# Nanobody design against a Cerasicoccus STAS domain-containing protein

Target sequence: MSTEHFTVQDLENGRLILLQGQLHAAACGSMNDDLLAVCEETDGPVTFDLGGVSFVASSFLRTVLTVNRAKARDAGFAIINVQPEVKKVFKMAGLWDALGMSKTN

Starting nanobody, numbered sequentially like the target: QVQLVESGGGLVQAGGSLRLSCAASGSIFSIIEMGWYRQAPGKQRELVAAILGGILTDYADSVKGRFTISRDNAKNTVYLQMNSLKPGDTAVYYCNLDLLVDLIFYDYWGQGTQVTVSS

The two are predicted to dock like this:
């Protein structure tokens, strides 16, 4: 699946989701639903690659928490390649360490 | 609980400028995003500008280059500098604030301030 803001790559075990652009509140509406659907249909681990992401809205953070709750204990969930300004947002929200992002970035 | 106090609205001629302020007070910690939305009569409320984490800015396409959002972190106050105003900018402008507390998102809204741009 590929949209304006993300592309899904199938791996031997799980999926890599490459996100890109500025994930504004308007962009996050249908994108978040599509992301959740992809994560729900994936049997293995899911990784979000934020290398192309320069902005995140709070609604995206809500989606990240939902995915983490669904995937982290069983199949696995990781976030990689976070840009410095987006890292500051995750740290301010208290999510950087909680989501294990210090280990994967 | 959180209170938002908006100020700076009013009547201005097209081409003019206004500066909106929104001060947040109360139990305000873990602020994720502050911003401005607007609603014209008969239309849905729309995003004008937001600042996430005190550093990442987002603007509606219709205001880019004319409006500037900024935040005073020490005062938990967000500003919207509105330049080159057009009659189409006429609306009630609402301050919005998003908090994340114990992994739960909360959002708060001001009561709104009227901006009227005459031609």
């Amino acid at each position: 699946m590929s949209t304006e803001h993300f592309t899904v790559q199938d791996l031997e075990n799980g999926r890599l989701i490459l996100l890109q652009g500025q994930l504004h509140a308007a962009a996050c509406g249908s994108m978040n639903d599509d992301l959740l659907a992809v994560c729900e249909e994936t049997d293995g681990p899911v990784t979000f690659d934020l290398g192309g992401v320069s902005f995140v809205a709070s609604s995206f953070l809500r989606t990240v928490l939902t995915v983490n709750r669904a995937k982290a204990r069983d199949a696995g969930f990781a976030i990689i390649n976070v840009q410095p300004e987006v890292k500051k947002v995750f740290k301010m929200a208290g999510l950087w360490d909680a989501l294990g992002m210090s280990k994967t970035n | 609980q959180v209170q938002l106090v908006e100020s700076g609205g009013g009547l201005v001629q097209a081409g003019g400028s206004l500066r909106l302020s929104c001060a947040a007070s109360g139990s305000i910690f873990s602020i994720i995003e502050m911003g401005w939305y607007r609603q014209a009569p008969g239309k849905q409320r729309e995003l004008v500008a937001a600042i996430l984490g005190g550093i990442l800015t987002d603007y509606a396409d219709s205001v880019k280059g004319r409006f500037t959002i900024s935040r005073d972190n020490a005062k938990n106050t967000v500003y919207l500098q509105m330049n080159s105003l057009k009659p189409g900018d006429t609306a009630v402008y609402y301050c919005n604030l998003d908090l994340l507390v114990d992994l739960i998102f909360y959002d708060y809204w001001g009561q709104g301030t009227q901006v009227t741009v005459s031609s």

Every structure and outcome here is a computer prediction, not a laboratory measurement.

## E33F, T57Y and F105E

Problem: Binder E33 hydrogen-bonds to target S58, T57 grazes target F55, and F105 rests against target L61, R62 and L65. What follows from E33F, T57Y and F105E?

Solution: Predicted affinity decreases sharply, and the variant cannot be placed reliably. Losing a hydrogen bond and putting a charge beside two leucines are both plausible causes.

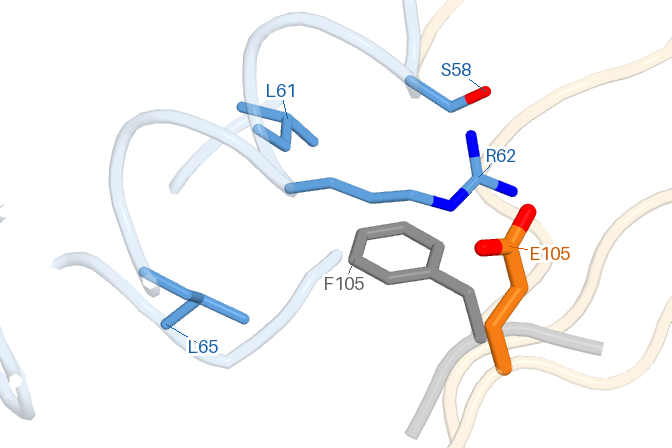
F105E overlaid on the earlier pose near target L61, R62 and L65, with old side chains gray, new ones orange and target residues blue. The close-ups each come from a single predicted structure, whose polar contacts are dashed; the text follows the consensus of the predictions, so the two can differ.

## L52N and L56I

Problem: In CDR2, L52 contacts target F55, V56, A57 and V89, while L56 meets target F55, E85 and V89. How does this patch take L52N and L56I?

Solution: Predicted affinity decreases, with no trustworthy pose. Polar asparagine may suit this greasy patch poorly, though isoleucine's different branching could also matter.

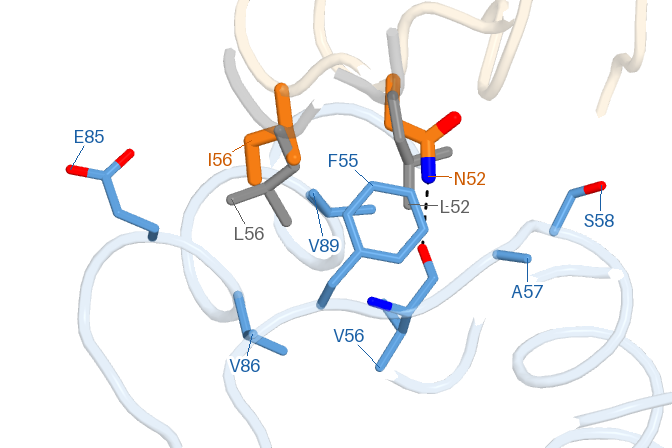
L52N and L56I near target F55, V56, A57 and V89.

## T57L and L103T

Problem: Binder T57 only brushes target F55, as CDR3's L103 does target L65 and L95. Do T57L and L103T make a difference?

Solution: The result is a large decrease in predicted affinity and an uncertain pose. Such light original contacts do not explain it.

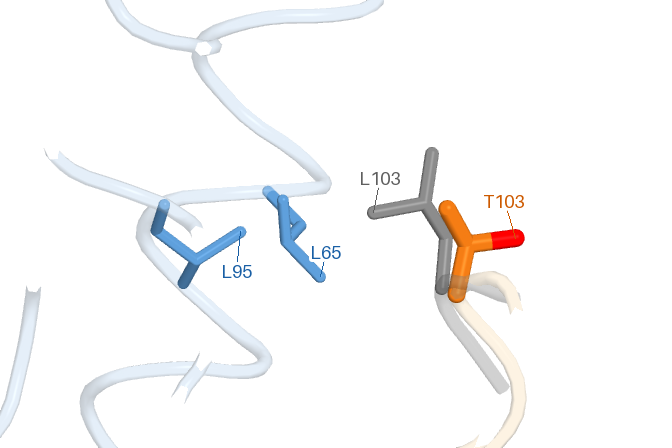
L103T overlaid on the earlier pose beside target L65 and L95.

## L56F, V101R and I104R

Problem: Binder L56 lies against target F55, E85 and V89, while V101 and I104 in CDR3 have no lasting partner. What do L56F, V101R and I104R bring?

Solution: Predicted affinity increases, and this variant becomes the working design. F56 keeps the leucine's partners and adds target S54, V56 and V86. Binder I55 reaches target V89, and D58 hydrogen-bonds to the backbone of target A25. Neither arginine makes steady contact, so the broader ring is the likeliest contributor, though it is not tested alone.

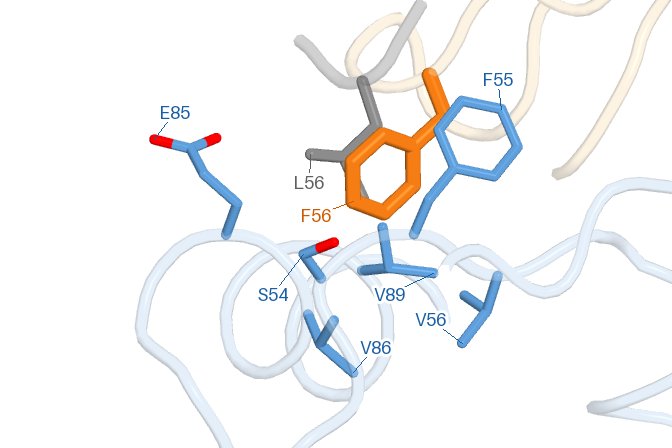
L56F among target S54, F55, V56, E85, V86 and V89.

## F56V and F105I

Problem: Binder F56 spans target S54 to V56, E85, V86 and V89, and F105 covers target L61, R62 and L65. What happens when F56V and F105I make both aliphatic?

Solution: Predicted affinity decreases. I105 keeps the same partners, but the valine at 56 retains only target F55, and binder E33 loses its hydrogen bond. Valine is probably too short to span the patch.

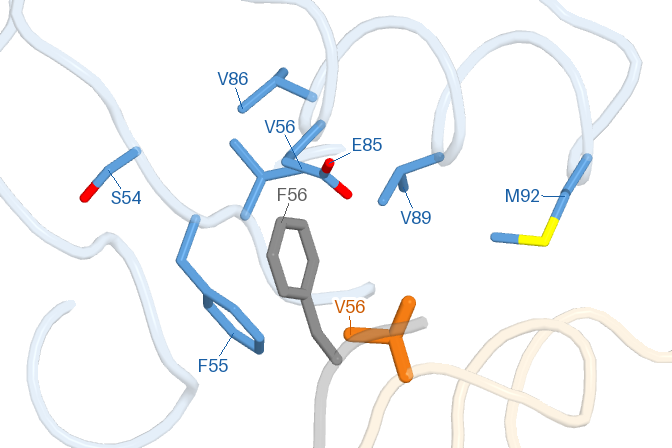
F56V near target F55, E85, V86 and V89.

## I31F and F105R

Problem: CDR1's I31 skims target M92, and F105 sits on target L61, R62 and L65. Where do I31F and F105R lead?

Solution: They bring a steep decrease in predicted affinity, without a dependable pose. Arginine would put positive charge beside target R62 and two leucines, a likely mismatch, although I31F may contribute.

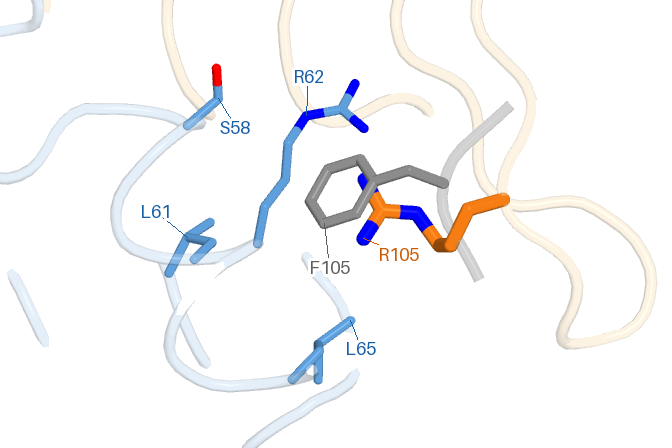
F105R overlaid on the earlier pose near target L61, R62 and L65.

## L52V, T57L and D58T

Problem: Binder L52 touches target V56 to S58, L61 and V89, and T57 grazes target F55. Binder D58 contacts target F55 and hydrogen-bonds to target H24 and the A25 backbone. What comes of L52V, T57L and D58T?

Solution: Predicted affinity decreases greatly. Binder V52 and T58 touch only target F55, and L57 has no steady partner. Shorter reach at 52 and the lost hydrogen bonds at 58 may both count.

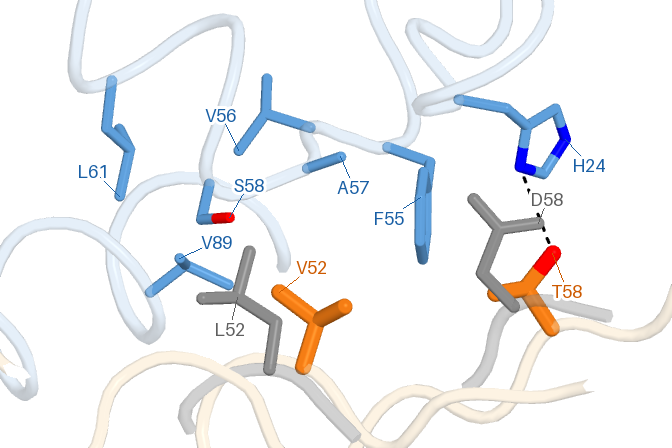
L52V and D58T near target H24, F55, L61 and V89.

## F56W and L103F

Problem: Binder F56 covers the patch around target F55 and V89, while L103 lightly touches target L65, N68, R69, L95 and A98. How do the larger F56W and L103F fare?

Solution: The decrease in predicted affinity is large. F103 settles against target L95 and A98, but W56 keeps only target F55 and E85, and binder I55 loses target K88 and V89. Tryptophan may be too bulky to seat as phenylalanine does.

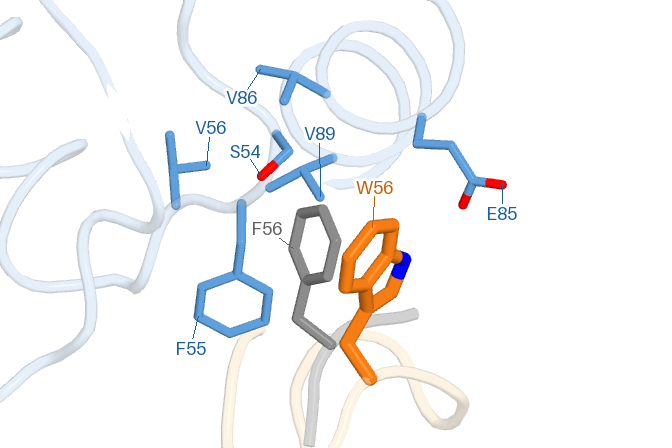
F56W near target F55, E85, V86 and V89.

## I32V, I55W and D58W

Problem: Binder I32 contacts target A93, I55 meets target K88 and V89, and D58 hydrogen-bonds to target H24 and A25. What is the effect of I32V, I55W and D58W?

Solution: Predicted affinity is essentially unchanged, and the working design stays. V32 shifts to target S58, W55 adds target E85, and W58 lies against target Q22, H24 and F55. The added ring surface may offset the lost hydrogen bonds.

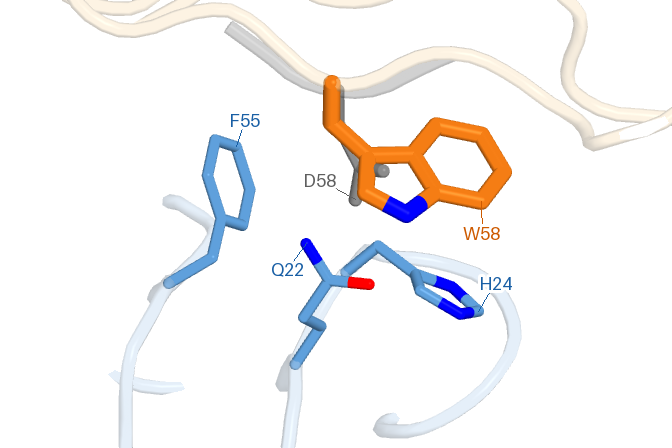
D58W beside target Q22, H24 and F55, with the old binder overlaid on the new pose.

## G53D and L103I

Problem: CDR2's G53 just reaches target M92, and L103 skims target L65, N68, R69, L95 and A98. What do G53D and L103I do?

Solution: Predicted affinity decreases heavily, and no reliable pose emerges. A carboxylate beside nonpolar methionine may be costly to bury, but the isoleucine's share is unknown.

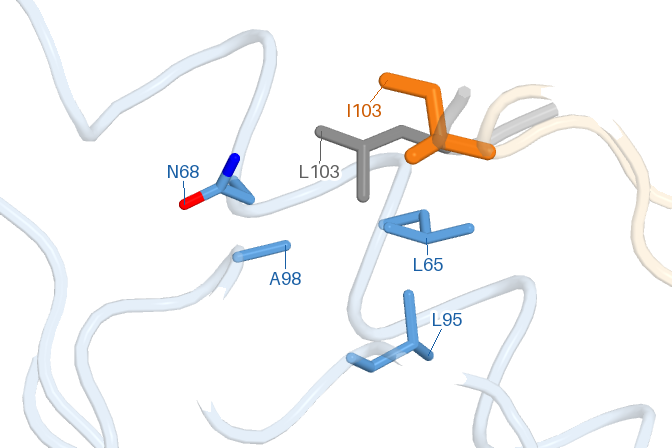
L103I near target L65, N68, L95 and A98.

## D58V and F105W

Problem: Binder D58 hydrogen-bonds to target H24 and A25, and F105 contacts target L61, R62 and L65. How does the interface respond to D58V and F105W?

Solution: A large decrease in predicted affinity comes with an unresolved pose. Valine offers neither side-chain hydrogen bonds nor a broad ring, and tryptophan may fit awkwardly at 105.

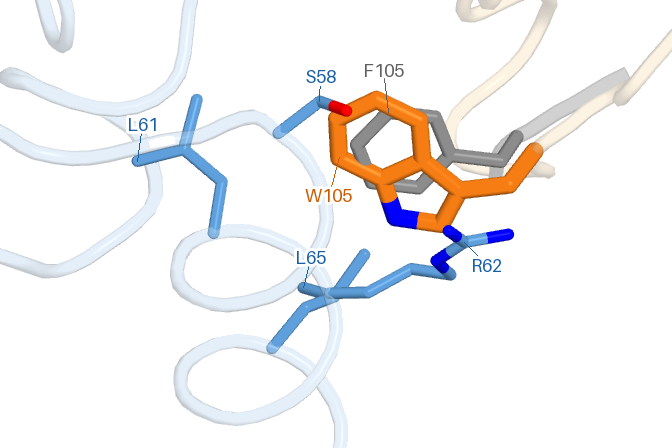
F105W near target S58, L61, R62 and L65.

## L52A and L100M

Problem: Binder L52 touches target V56 to S58, L61 and V89, and CDR3's L100 meets target A93 and L95. What results from L52A and L100M?

Solution: Predicted affinity decreases sharply, leaving the placement in doubt. Alanine probably leaves a gap, consistent with the other replacements at 52, though the more flexible methionine may also cost something.

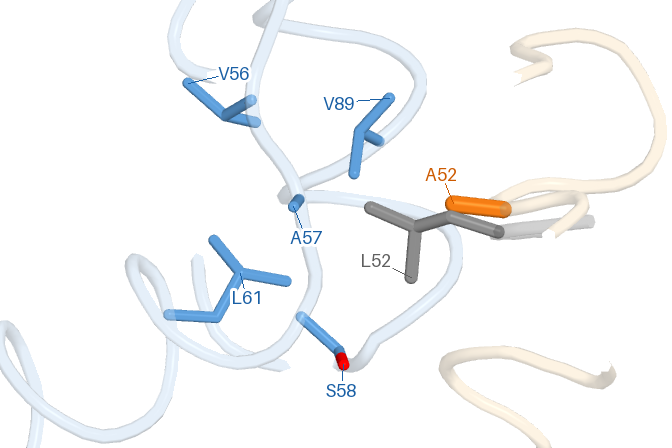
L52A near target V56, A57, S58, L61 and V89.

## F29S and G53L

Problem: CDR1's F29 has no steady target contact, and G53 only grazes target M92. What changes with F29S and G53L?

Solution: Predicted affinity increases, making this the new working design. L53 nestles against target V89, M92 and A93, while S29 still has no partner. Binder F56 gains target K88 and M92 and framework L47 reaches target A25, although I32 and L52 shed contacts. Leucine probably fills a nonpolar space that glycine leaves empty and aspartate suits poorly, but F29S could help indirectly.

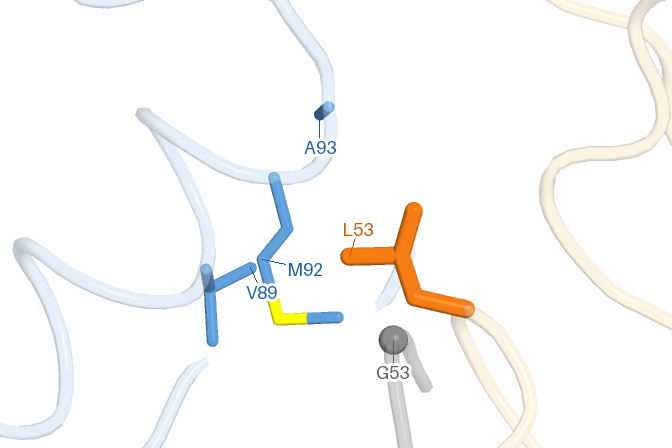
G53L against target V89, M92 and A93.

## T57S and F105W

Problem: Binder T57 brushes target F55, and F105 lies on target L61, R62 and L65. What does pairing T57S with F105W do?

Solution: Here predicted affinity decreases. S57 still brushes target F55, and W105 adds target S58 to its partners. The salt bridge to target R62 passes from binder D98 to D107, suggesting that the larger ring disturbs its neighbors.

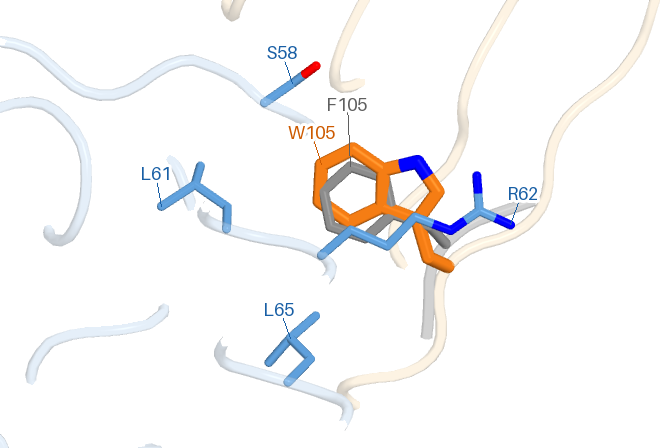
F105W beside target S58, L61, R62 and L65.

## E33R, F56L and D98I

Problem: Binder E33 hydrogen-bonds to target S58, F56 contacts target K88, V89 and M92, and D98 forms a salt bridge with target R62. What follows from E33R, F56L and D98I?

Solution: Predicted affinity decreases steeply, with no credible pose. Removing two acids and adding a positive charge likely suits the area around target R62 poorly, and losing the ring at 56 may add to the cost.

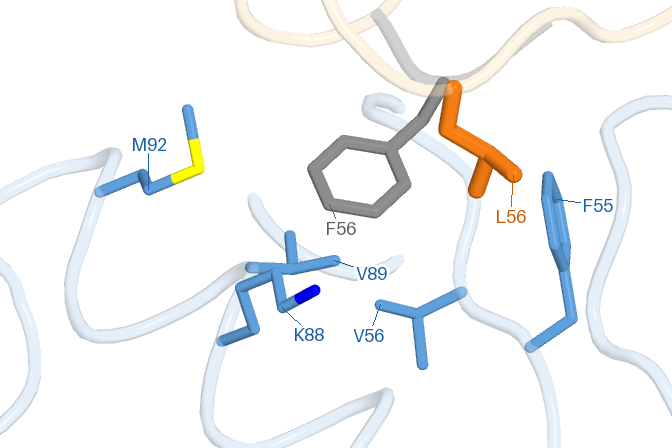
F56L overlaid on the earlier pose near target K88, V89 and M92.

## E33Y, I55L and D98M

Problem: Binder E33 and D98 pair with target S58 and R62, and I55 touches target M92. How do E33Y, I55L and D98M fare?

Solution: Again the decrease in predicted affinity is large and the pose uncertain. I55L is chemically mild, so suspicion falls on the two lost acids, though neither is tested alone.

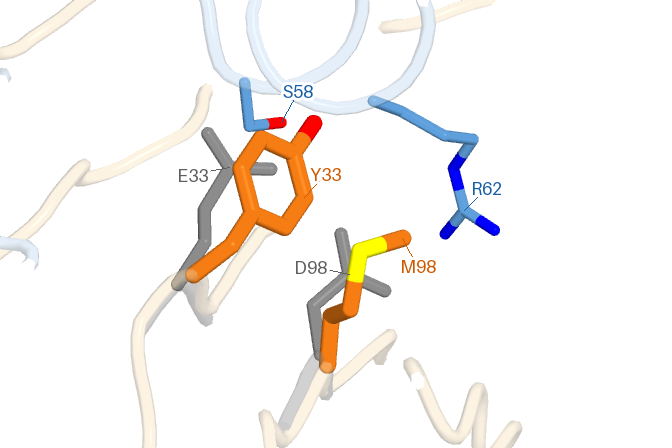
D98M and E33Y overlaid on the earlier pose near target S58 and R62.

## The resulting design

The best design carries F29S, G53L, L56F, V101R and I104R. Its predicted affinity is far above the start's, and its interface is modelled with confidence.

Final sequence: QVQLVESGGGLVQAGGSLRLSCAASGSISSIIEMGWYRQAPGKQRELVAAILLGIFTDYADSVKGRFTISRDNAKNTVYLQMNSLKPGDTAVYYCNLDLLRDLRFYDYWGQGTQVTVSS

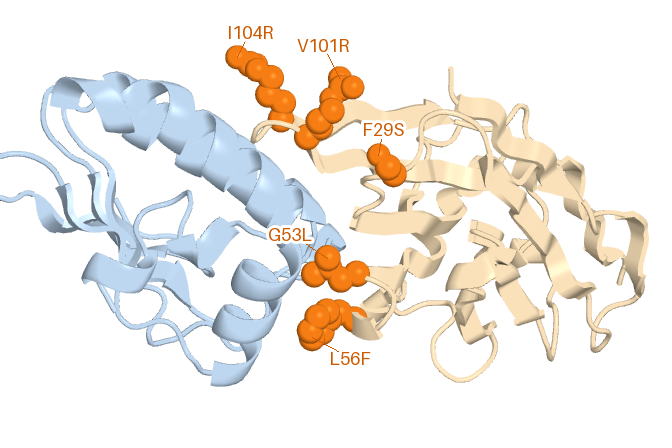
The whole final complex, with the target pale blue, the binder pale orange and side chains that differ from the start as orange spheres.

## What this target wants

The predictions favor well-fitted nonpolar side chains on the target helix bearing K88, V89, M92 and A93: leucine at binder 53 and phenylalanine at 56, with leucine kept at 52. In CDR3, they favor F105 against target L61, R62 and L65, supported by L100 on target L95 and by L103, which touches target L65 and hydrogen-bonds through its backbone to target R69.

They also favor keeping binder E33 for target S58, D98 for target R62, and D58 for the loop at target H24 and A25, although one variant with tryptophan at 58 holds level. Binder R104 sits near the like-charged target R69 and has no demonstrated benefit.

The modelled results argue against shrinking binder 52, valine or tryptophan at 56, charge or extra bulk at 105, aspartate at 53, and removing the acids at 33 and 98. Because every variant combines swaps, these preferences remain inferences.